# A nanobody against a YlxR domain-containing protein

The nanobody covered a surface of helices, strands and loops on a YlxR domain-containing protein from Actinomycetes, where hydrophobic residues lay among arginines, histidines and a lysine. Nothing was measured: all structures and outcomes here were computed predictions.

Target sequence: MRFVAIESSPDQFTAVPDPARKRPGRGAHLHPDPACLVLAERKRAFGRALRLTGVFDSGPLAEVIAAVGTSQ

Starting nanobody: QVQLVESGGGLVQAGGSLRLSCAASGSISSIDDLGWYRQAPGKQRELVAVILVADLTSYADSVEGRSTISSDNAKNTVYLQLSSLKPEDTAVYYCNARIRYDDSGDNYDEYWGQGTQVTVSS

A model of the two together, with the target as the first chain:
Amino acid sequence: MRFVAIESSPDQFTAVPDPARKRPGRGAHLHPDPACLVLAERKRAFGRALRLTGVFDSGPLAEVIAAVGTSQ
Amino acid sequence: QVQLVESGGGLVQAGGSLRLSCAASGSISSIDDLGWYRQAPGKQRELVAVILVADLTSYADSVEGRSTISSDNAKNTVYLQLSSLKPEDTAVYYCNARIRYDDSGDNYDEYWGQGTQVTVSS
């Protein structure tokens, strides 16, 4: 799952899915797996991957991963 | 202490492909960030690709879509697959590892390999 950062305010970012590569900025890729998301959050890996310093909201990625898990 | 040894470089025609390997040895159980950098003559060393915890990956814009970084934990090896190679990709490619003492900030040890030459002919 490819995603990019959107800056909402100085040093505040949201990680949003960008599968079509339409958004500007460096992208990153995460497996659509809750364990991978939890580990990336715990290790604060989003800023390192995107070369950005700040606070990251990964909620949009969590919603995509949850949607995959609820397809019954 | 971590030792990194790159391999897989060489001469390749434009449009071709190469797979670079970086074998890690020593105290590798705590490596947090693994990556590939490159340096062309007269240029600064630049990031090519990084793989972090949870297989979180990121790429430089110049190689995104035509490169793949991956790891094999059983072999303690990180790979960089390059395809659609261009003369502009000619550089020495370096493996990089970071062992972090905390999850945020700049408190880490950093290790570099010796580099492997990639030359792309037109």

Numbering runs sequentially along each chain rather than by an antibody scheme, and all substitutions are in the binder. At the start, the binder's CDR2 loop made most of the contacts, with Thr57 pairing backbone to backbone with target His29. CDR1 and CDR3 met target Arg48.

## 1. Tyr59Trp, Arg100Phe, Gly105Gln

The binder was altered by Tyr59Trp, Arg100Phe and Gly105Gln, and its predicted grip tightened. In CDR2, Tyr59 had rested on target His29; the larger tryptophan also covered Arg2, Gly27 and Ala28, with a backbone hydrogen bond to Gly27. In CDR3, Phe100 lay against target Arg48 without the former like-charge pairing, and Gln105 joined it there. Binder Asp103 lost its salt bridge to target Lys43. All three substitutions entered the running best, their separate contributions unresolved.

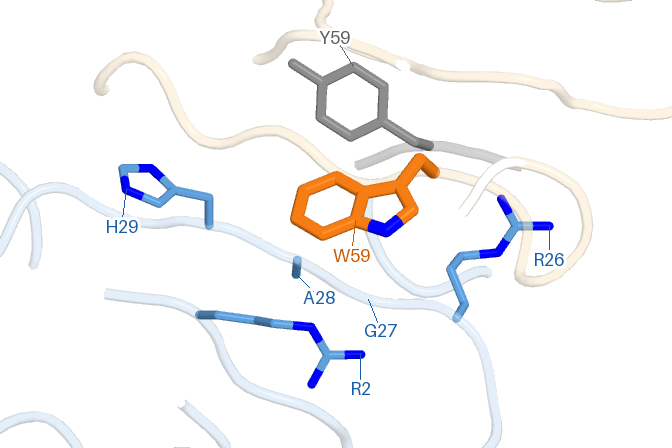
Tyr59Trp, with the old side chain gray, the new one orange, and target Arg2 and Arg26 through His29 blue. In every panel, a dashed line is a polar contact in that particular model; the description keeps to bonds found in a majority of the models.

## 2. Trp59Tyr, Arg98Lys, Gln105Gly

Modeling suggested that, upon Trp59Tyr, Arg98Lys and Gln105Gly, the binder lost much affinity relative to the running best. Tyrosine reached only target His29, and glycine gave up target Arg48. Lys98 in CDR3 avoided arginine's closeness to target Arg51, but any electrostatic relief apparently fell short of the lost packing.

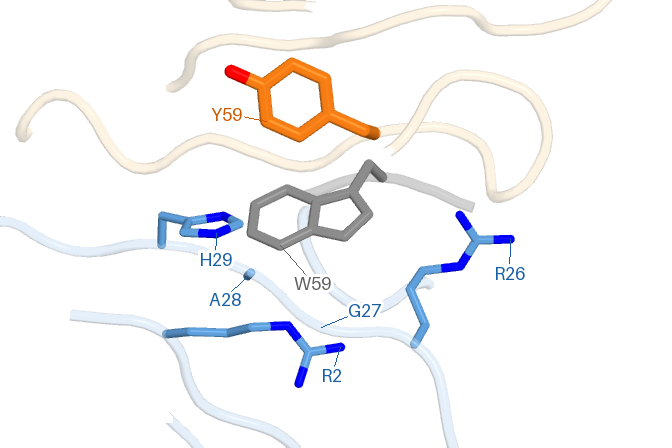
Trp59Tyr beside target Arg2, Gly27, Ala28 and His29.

## 3. Ala54Phe, Ser58Arg, Phe100Leu

In brief, the prediction for Ala54Phe, Ser58Arg and Phe100Leu was far worse. The binder could not be placed reliably. Its small CDR2 residues had fitted closely, Ala54 against target Cys36 and Leu39, and Ser58 against target Arg26, Ala28 and Ala49. Crowding or charge repulsion may have been responsible.

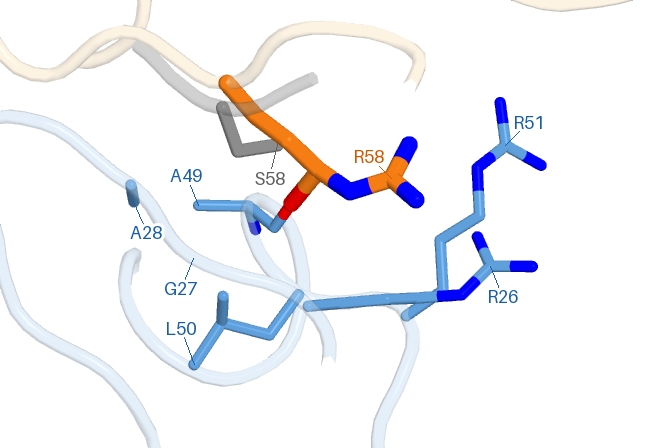
Ser58Arg among target Arg26, Ala28, Ala49 and Arg51.

## 4. Asp55Gly, Trp59Tyr, Gln105Gly

With Asp55Gly, Trp59Tyr and Gln105Gly, the binder was expected to bind much less tightly. No dependable complex emerged. The mutant removed the CDR2 carboxylate that had hydrogen-bonded to target His31, the broad tryptophan ring, and the glutamine on target Arg48, probably too much support to lose together.

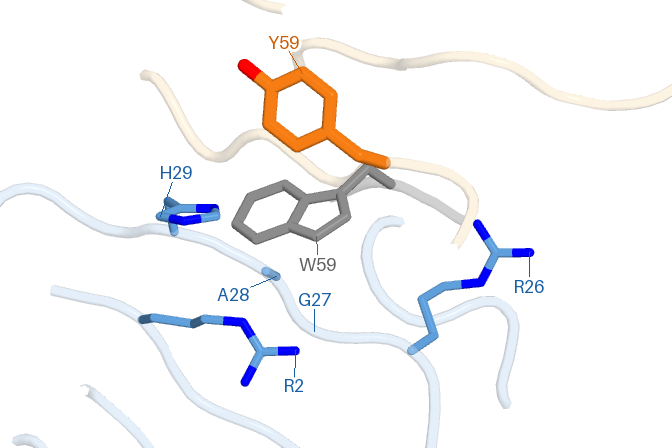
Trp59Tyr with target Arg2 and Arg26 through His29.

## 5. Asp33Glu, Val50Gly, Leu52Ile

Asp33Glu, Val50Gly and Leu52Ile greatly loosened the predicted grip, leaving the binding geometry uncertain. Asp33 in CDR1 had formed a salt bridge with target Arg48. In CDR2, Leu52 had lain on target Ala45, Arg48 and Ala49, while Val50 only grazed the surface. Altered side-chain shapes or glycine's flexibility could have disturbed this fit.

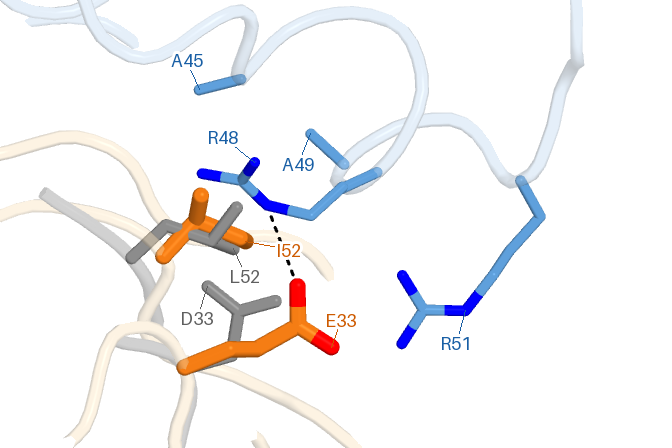
Leu52Ile and Asp33Glu near target Ala45, Arg48, Ala49 and Arg51.

## 6. Asp33Asn, Leu52Phe, Leu56Tyr

Modeling indicated a large loss of affinity upon Asp33Asn, Leu52Phe and Leu56Tyr, and gave no trustworthy arrangement. Asparagine lacked the charge that had paired with target Arg48. Leu56 in CDR2 had nestled among target Phe3, Leu30, Ala45, Phe46 and Ala49, and aromatic rings there and at binder position 52 may have been too bulky.

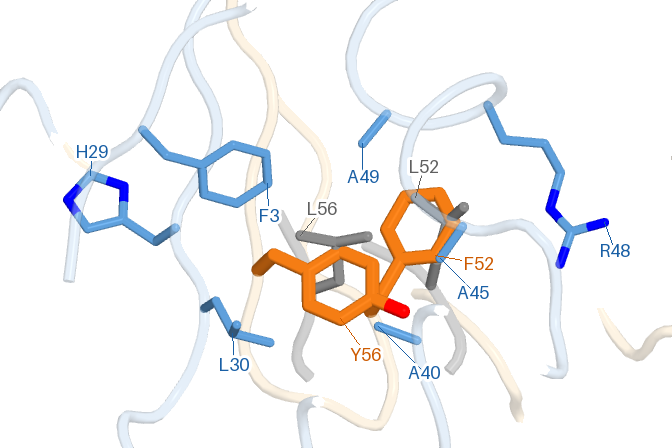
Leu56Tyr and Leu52Phe with target Phe3, Leu30, Ala45, Arg48 and Ala49.

## 7. Trp59Thr

The computed verdict on Trp59Thr was simple: far worse. Threonine only brushed target Arg26 and Gly27, giving up tryptophan's packing and backbone hydrogen bond. Binder Asp55 also lost its bond to target His31, and new hydrogen bonds elsewhere did not compensate. This lone substitution suggested that the site rewarded a broad ring.

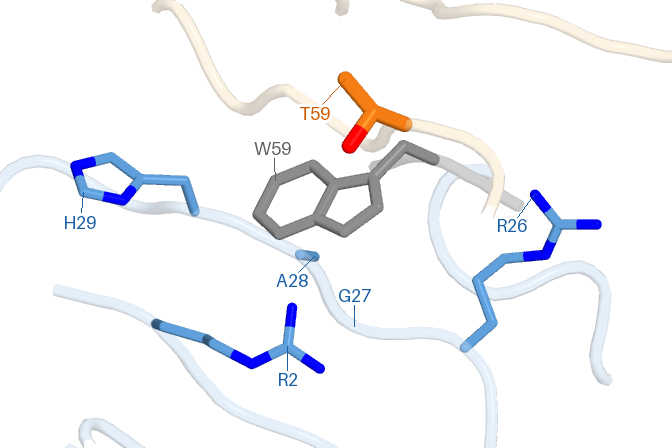
Trp59Thr beside target Arg2, Arg26, Gly27 and His29.

## 8. Ala54Val, Ser58Glu, Asp103Asn

With Ala54Val, Ser58Glu and Asp103Asn, much weaker binding was expected, and the binder's placement was unresolved. Its Ser58 had hydrogen-bonded to the backbone of target Ala49, whereas Asp103 in CDR3 had scarcely reached target Arg44. The enlarged CDR2 side chains therefore seemed the likelier cause, despite glutamate's charge suiting a basic target.

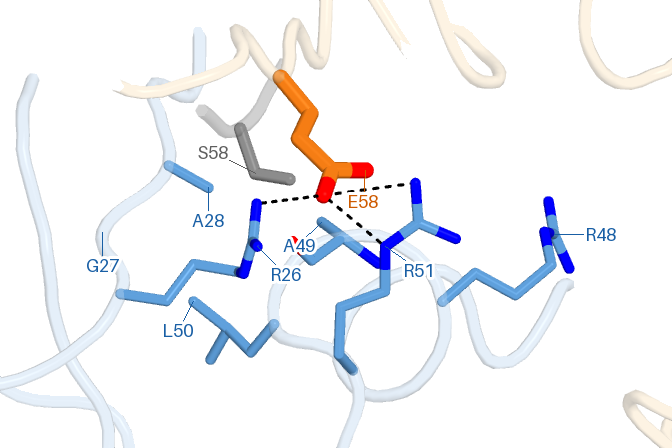
Ser58Glu among target Arg26, Ala28, Arg48, Ala49 and Arg51.

## 9. Asp55Leu, Phe100Tyr, Asp103Asn

The binder received Asp55Leu, Phe100Tyr and Asp103Asn, and its modeled hold weakened sharply. Leucine could not reproduce aspartate's hydrogen bond to target His31, and tyrosine added a hydroxyl to the ring that had met target Arg48. Without a reliable complex, the cause remained open.

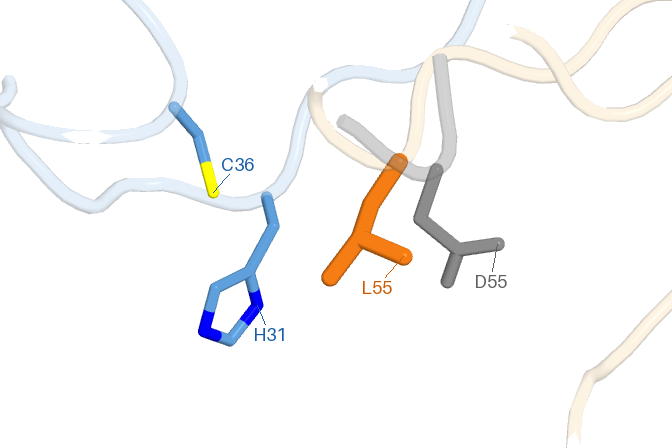
Asp55Leu near target His31 and Cys36.

## 10. Leu52Val, Val53Pro, Asp106Glu

Modeling suggested that, upon Leu52Val, Val53Pro and Asp106Glu, the binder gained affinity. The smaller Val52 kept leucine's partners, while Pro53 retained target Lys43 and exchanged Leu39 for Arg48. Binder Ala54 now reached target Ala40, and binder Ser58 bonded to the backbone of target Gly27. Proline may have stiffened CDR2 in a suitable shape; Glu106 in CDR3 made no lasting contact. All three joined the running best.

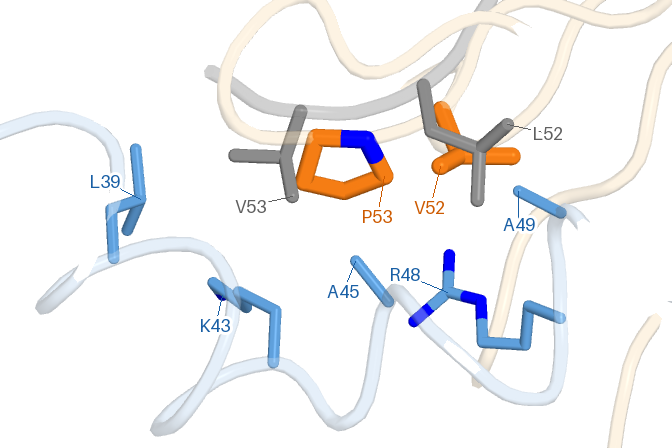
Leu52Val and Val53Pro with target Leu39, Lys43, Ala45, Arg48 and Ala49.

## 11. Asp33Gln, Val50Trp, Arg98Asp

Summed up, Asp33Gln, Val50Trp and Arg98Asp were predicted to be far worse. No credible binding mode was found. Asp98 might have complemented target Arg51, but glutamine could not keep the salt bridge to target Arg48, and tryptophan may not have fitted where valine had touched target Ala49.

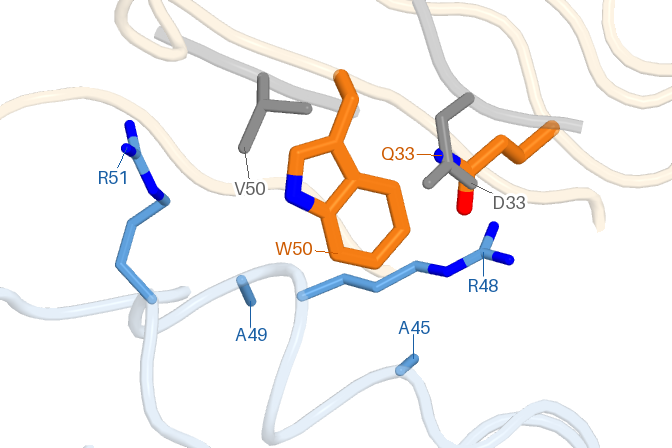
Val50Trp and Asp33Gln near target Arg48, Ala49 and Arg51.

## 12. Val52Ile, Leu56Tyr, Phe100Asp

With Val52Ile, Leu56Tyr and Phe100Asp, the binder was expected to bind far less tightly, and its position was uncertain. As in mutant 6, tyrosine may have been too large or polar for the patch around target Leu30 and Phe46. The extra bulk of Ile52 or the loss of the ring on target Arg48 could also have mattered.

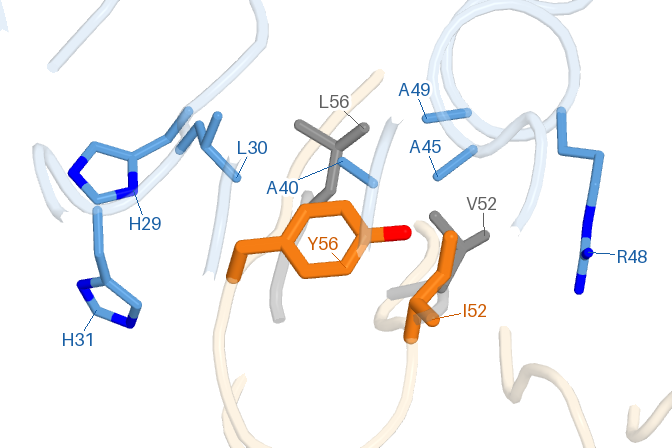
Leu56Tyr and Val52Ile, with the mutant laid onto the earlier design's pose, near target Leu30, Ala45, Arg48 and Ala49.

## 13. Asp55Arg

Asp55Arg alone loosened the predicted grip. Aspartate had both leaned on and hydrogen-bonded to target His31; arginine merely skimmed target His29 and His31. A short hydrogen-bond acceptor apparently suited this spot better than a long cation.

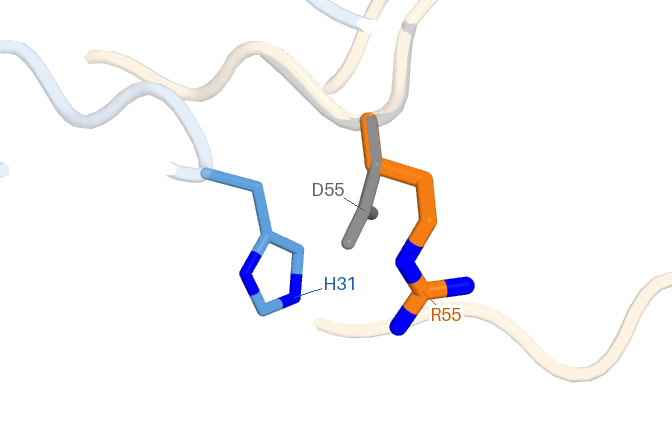
Asp55Arg beside target His31.

## 14. Ala54Ser, Arg98Tyr, Ser104Gln

Upon Ala54Ser, Arg98Tyr and Ser104Gln, modeled affinity fell steeply. Ser54 kept alanine's packing and added a hydrogen bond to the backbone of target Cys36, but binder Asp55 lost target His31, and binder Pro53 left target Arg48. In CDR3, Tyr98 found no steady partner and Gln104 only grazed target Arg44. The CDR2 losses plausibly outweighed the new bond.

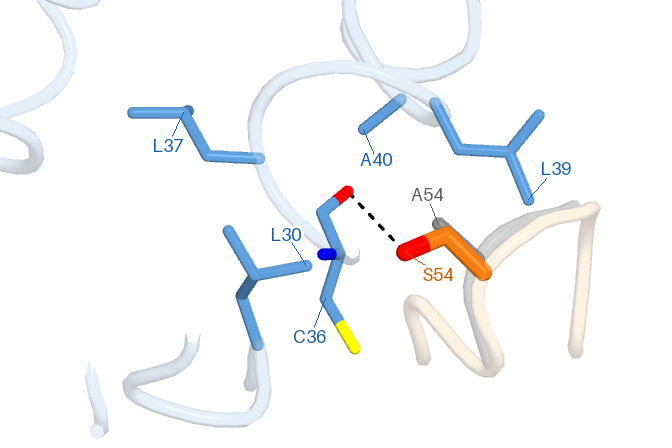
Ala54Ser among target Leu30, Cys36, Leu39 and Ala40.

## 15. Ile31Asp

In a word, the prediction for Ile31Asp was better. Isoleucine at this CDR1 position had made no persistent contact. Aspartate formed a salt bridge with target Lys43 and a backbone hydrogen bond to target Arg48, while binder Asp33 gained a salt bridge to target Arg51. Charge complementarity was the likely benefit, and Asp31 entered the running best.

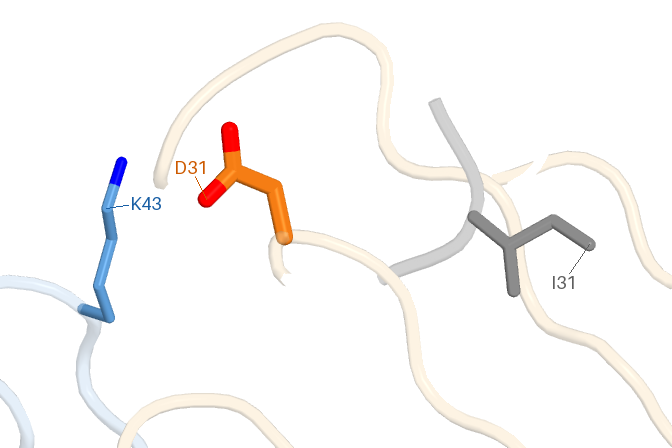
Ile31Asp beside target Lys43, with the old binder laid onto the new pose.

## 16. Arg98Lys, Gln105Gly, Glu106Asp

With Arg98Lys, Gln105Gly and Glu106Asp, the binder was expected to bind about as tightly as the running best. Glycine surrendered packing on target Gly47 and Arg48 and a bond to the backbone of target Leu52. Lys98 stayed clear of target Arg51, and Asp106 had no partner. New CDR3 contacts with target Lys43 and Arg44 may have offset the losses. These substitutions were not kept.

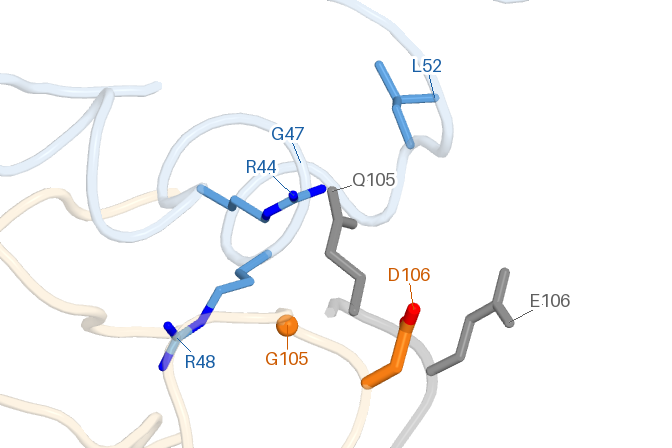
Gln105Gly and Glu106Asp with target Arg44, Gly47, Arg48 and Leu52.

## The resulting design

Mutant 15 was the best overall, predicted to be far better than the start. It carried Ile31Asp, Leu52Val, Val53Pro, Tyr59Trp, Arg100Phe, Gly105Gln and Asp106Glu.

Final sequence: QVQLVESGGGLVQAGGSLRLSCAASGSISSDDDLGWYRQAPGKQRELVAVIVPADLTSWADSVEGRSTISSDNAKNTVYLQLSSLKPEDTAVYYCNARIFYDDSQENYDEYWGQGTQVTVSS

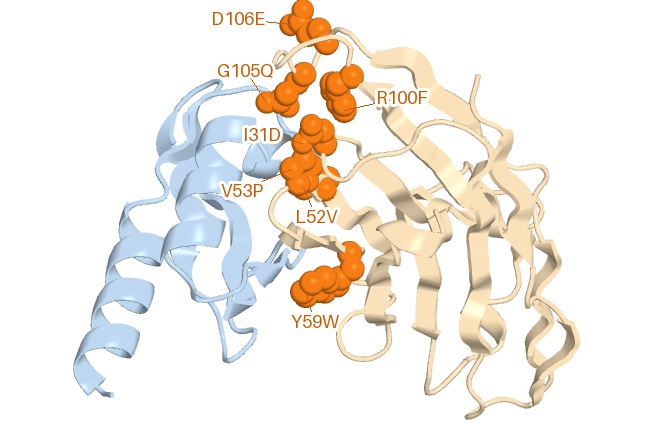
The final complex, with the target pale blue, the binder pale orange and side chains differing from the start as orange spheres.

The predictions favored a closely fitting CDR2 supported by an acidic CDR1. Single substitutions gave the clearest evidence: a broad Trp59 over target Arg2 and Gly27 through His29, a hydrogen-bonding Asp55 at target His31, and an acidic Asp31 at target Lys43.

Combined substitutions supported, less directly, an aliphatic Leu56 in the target's hydrophobic patch, compact binder residues at 50, 52, 53, 54 and 58, and Asp33 and Phe100 around target Arg48. Binder positions 98, 105 and 106 tolerated some change. The predictions disfavored shrinking the binder's Trp59 or replacing its Asp55, as well as combinations that neutralized Asp33 or enlarged the compact CDR2 residues.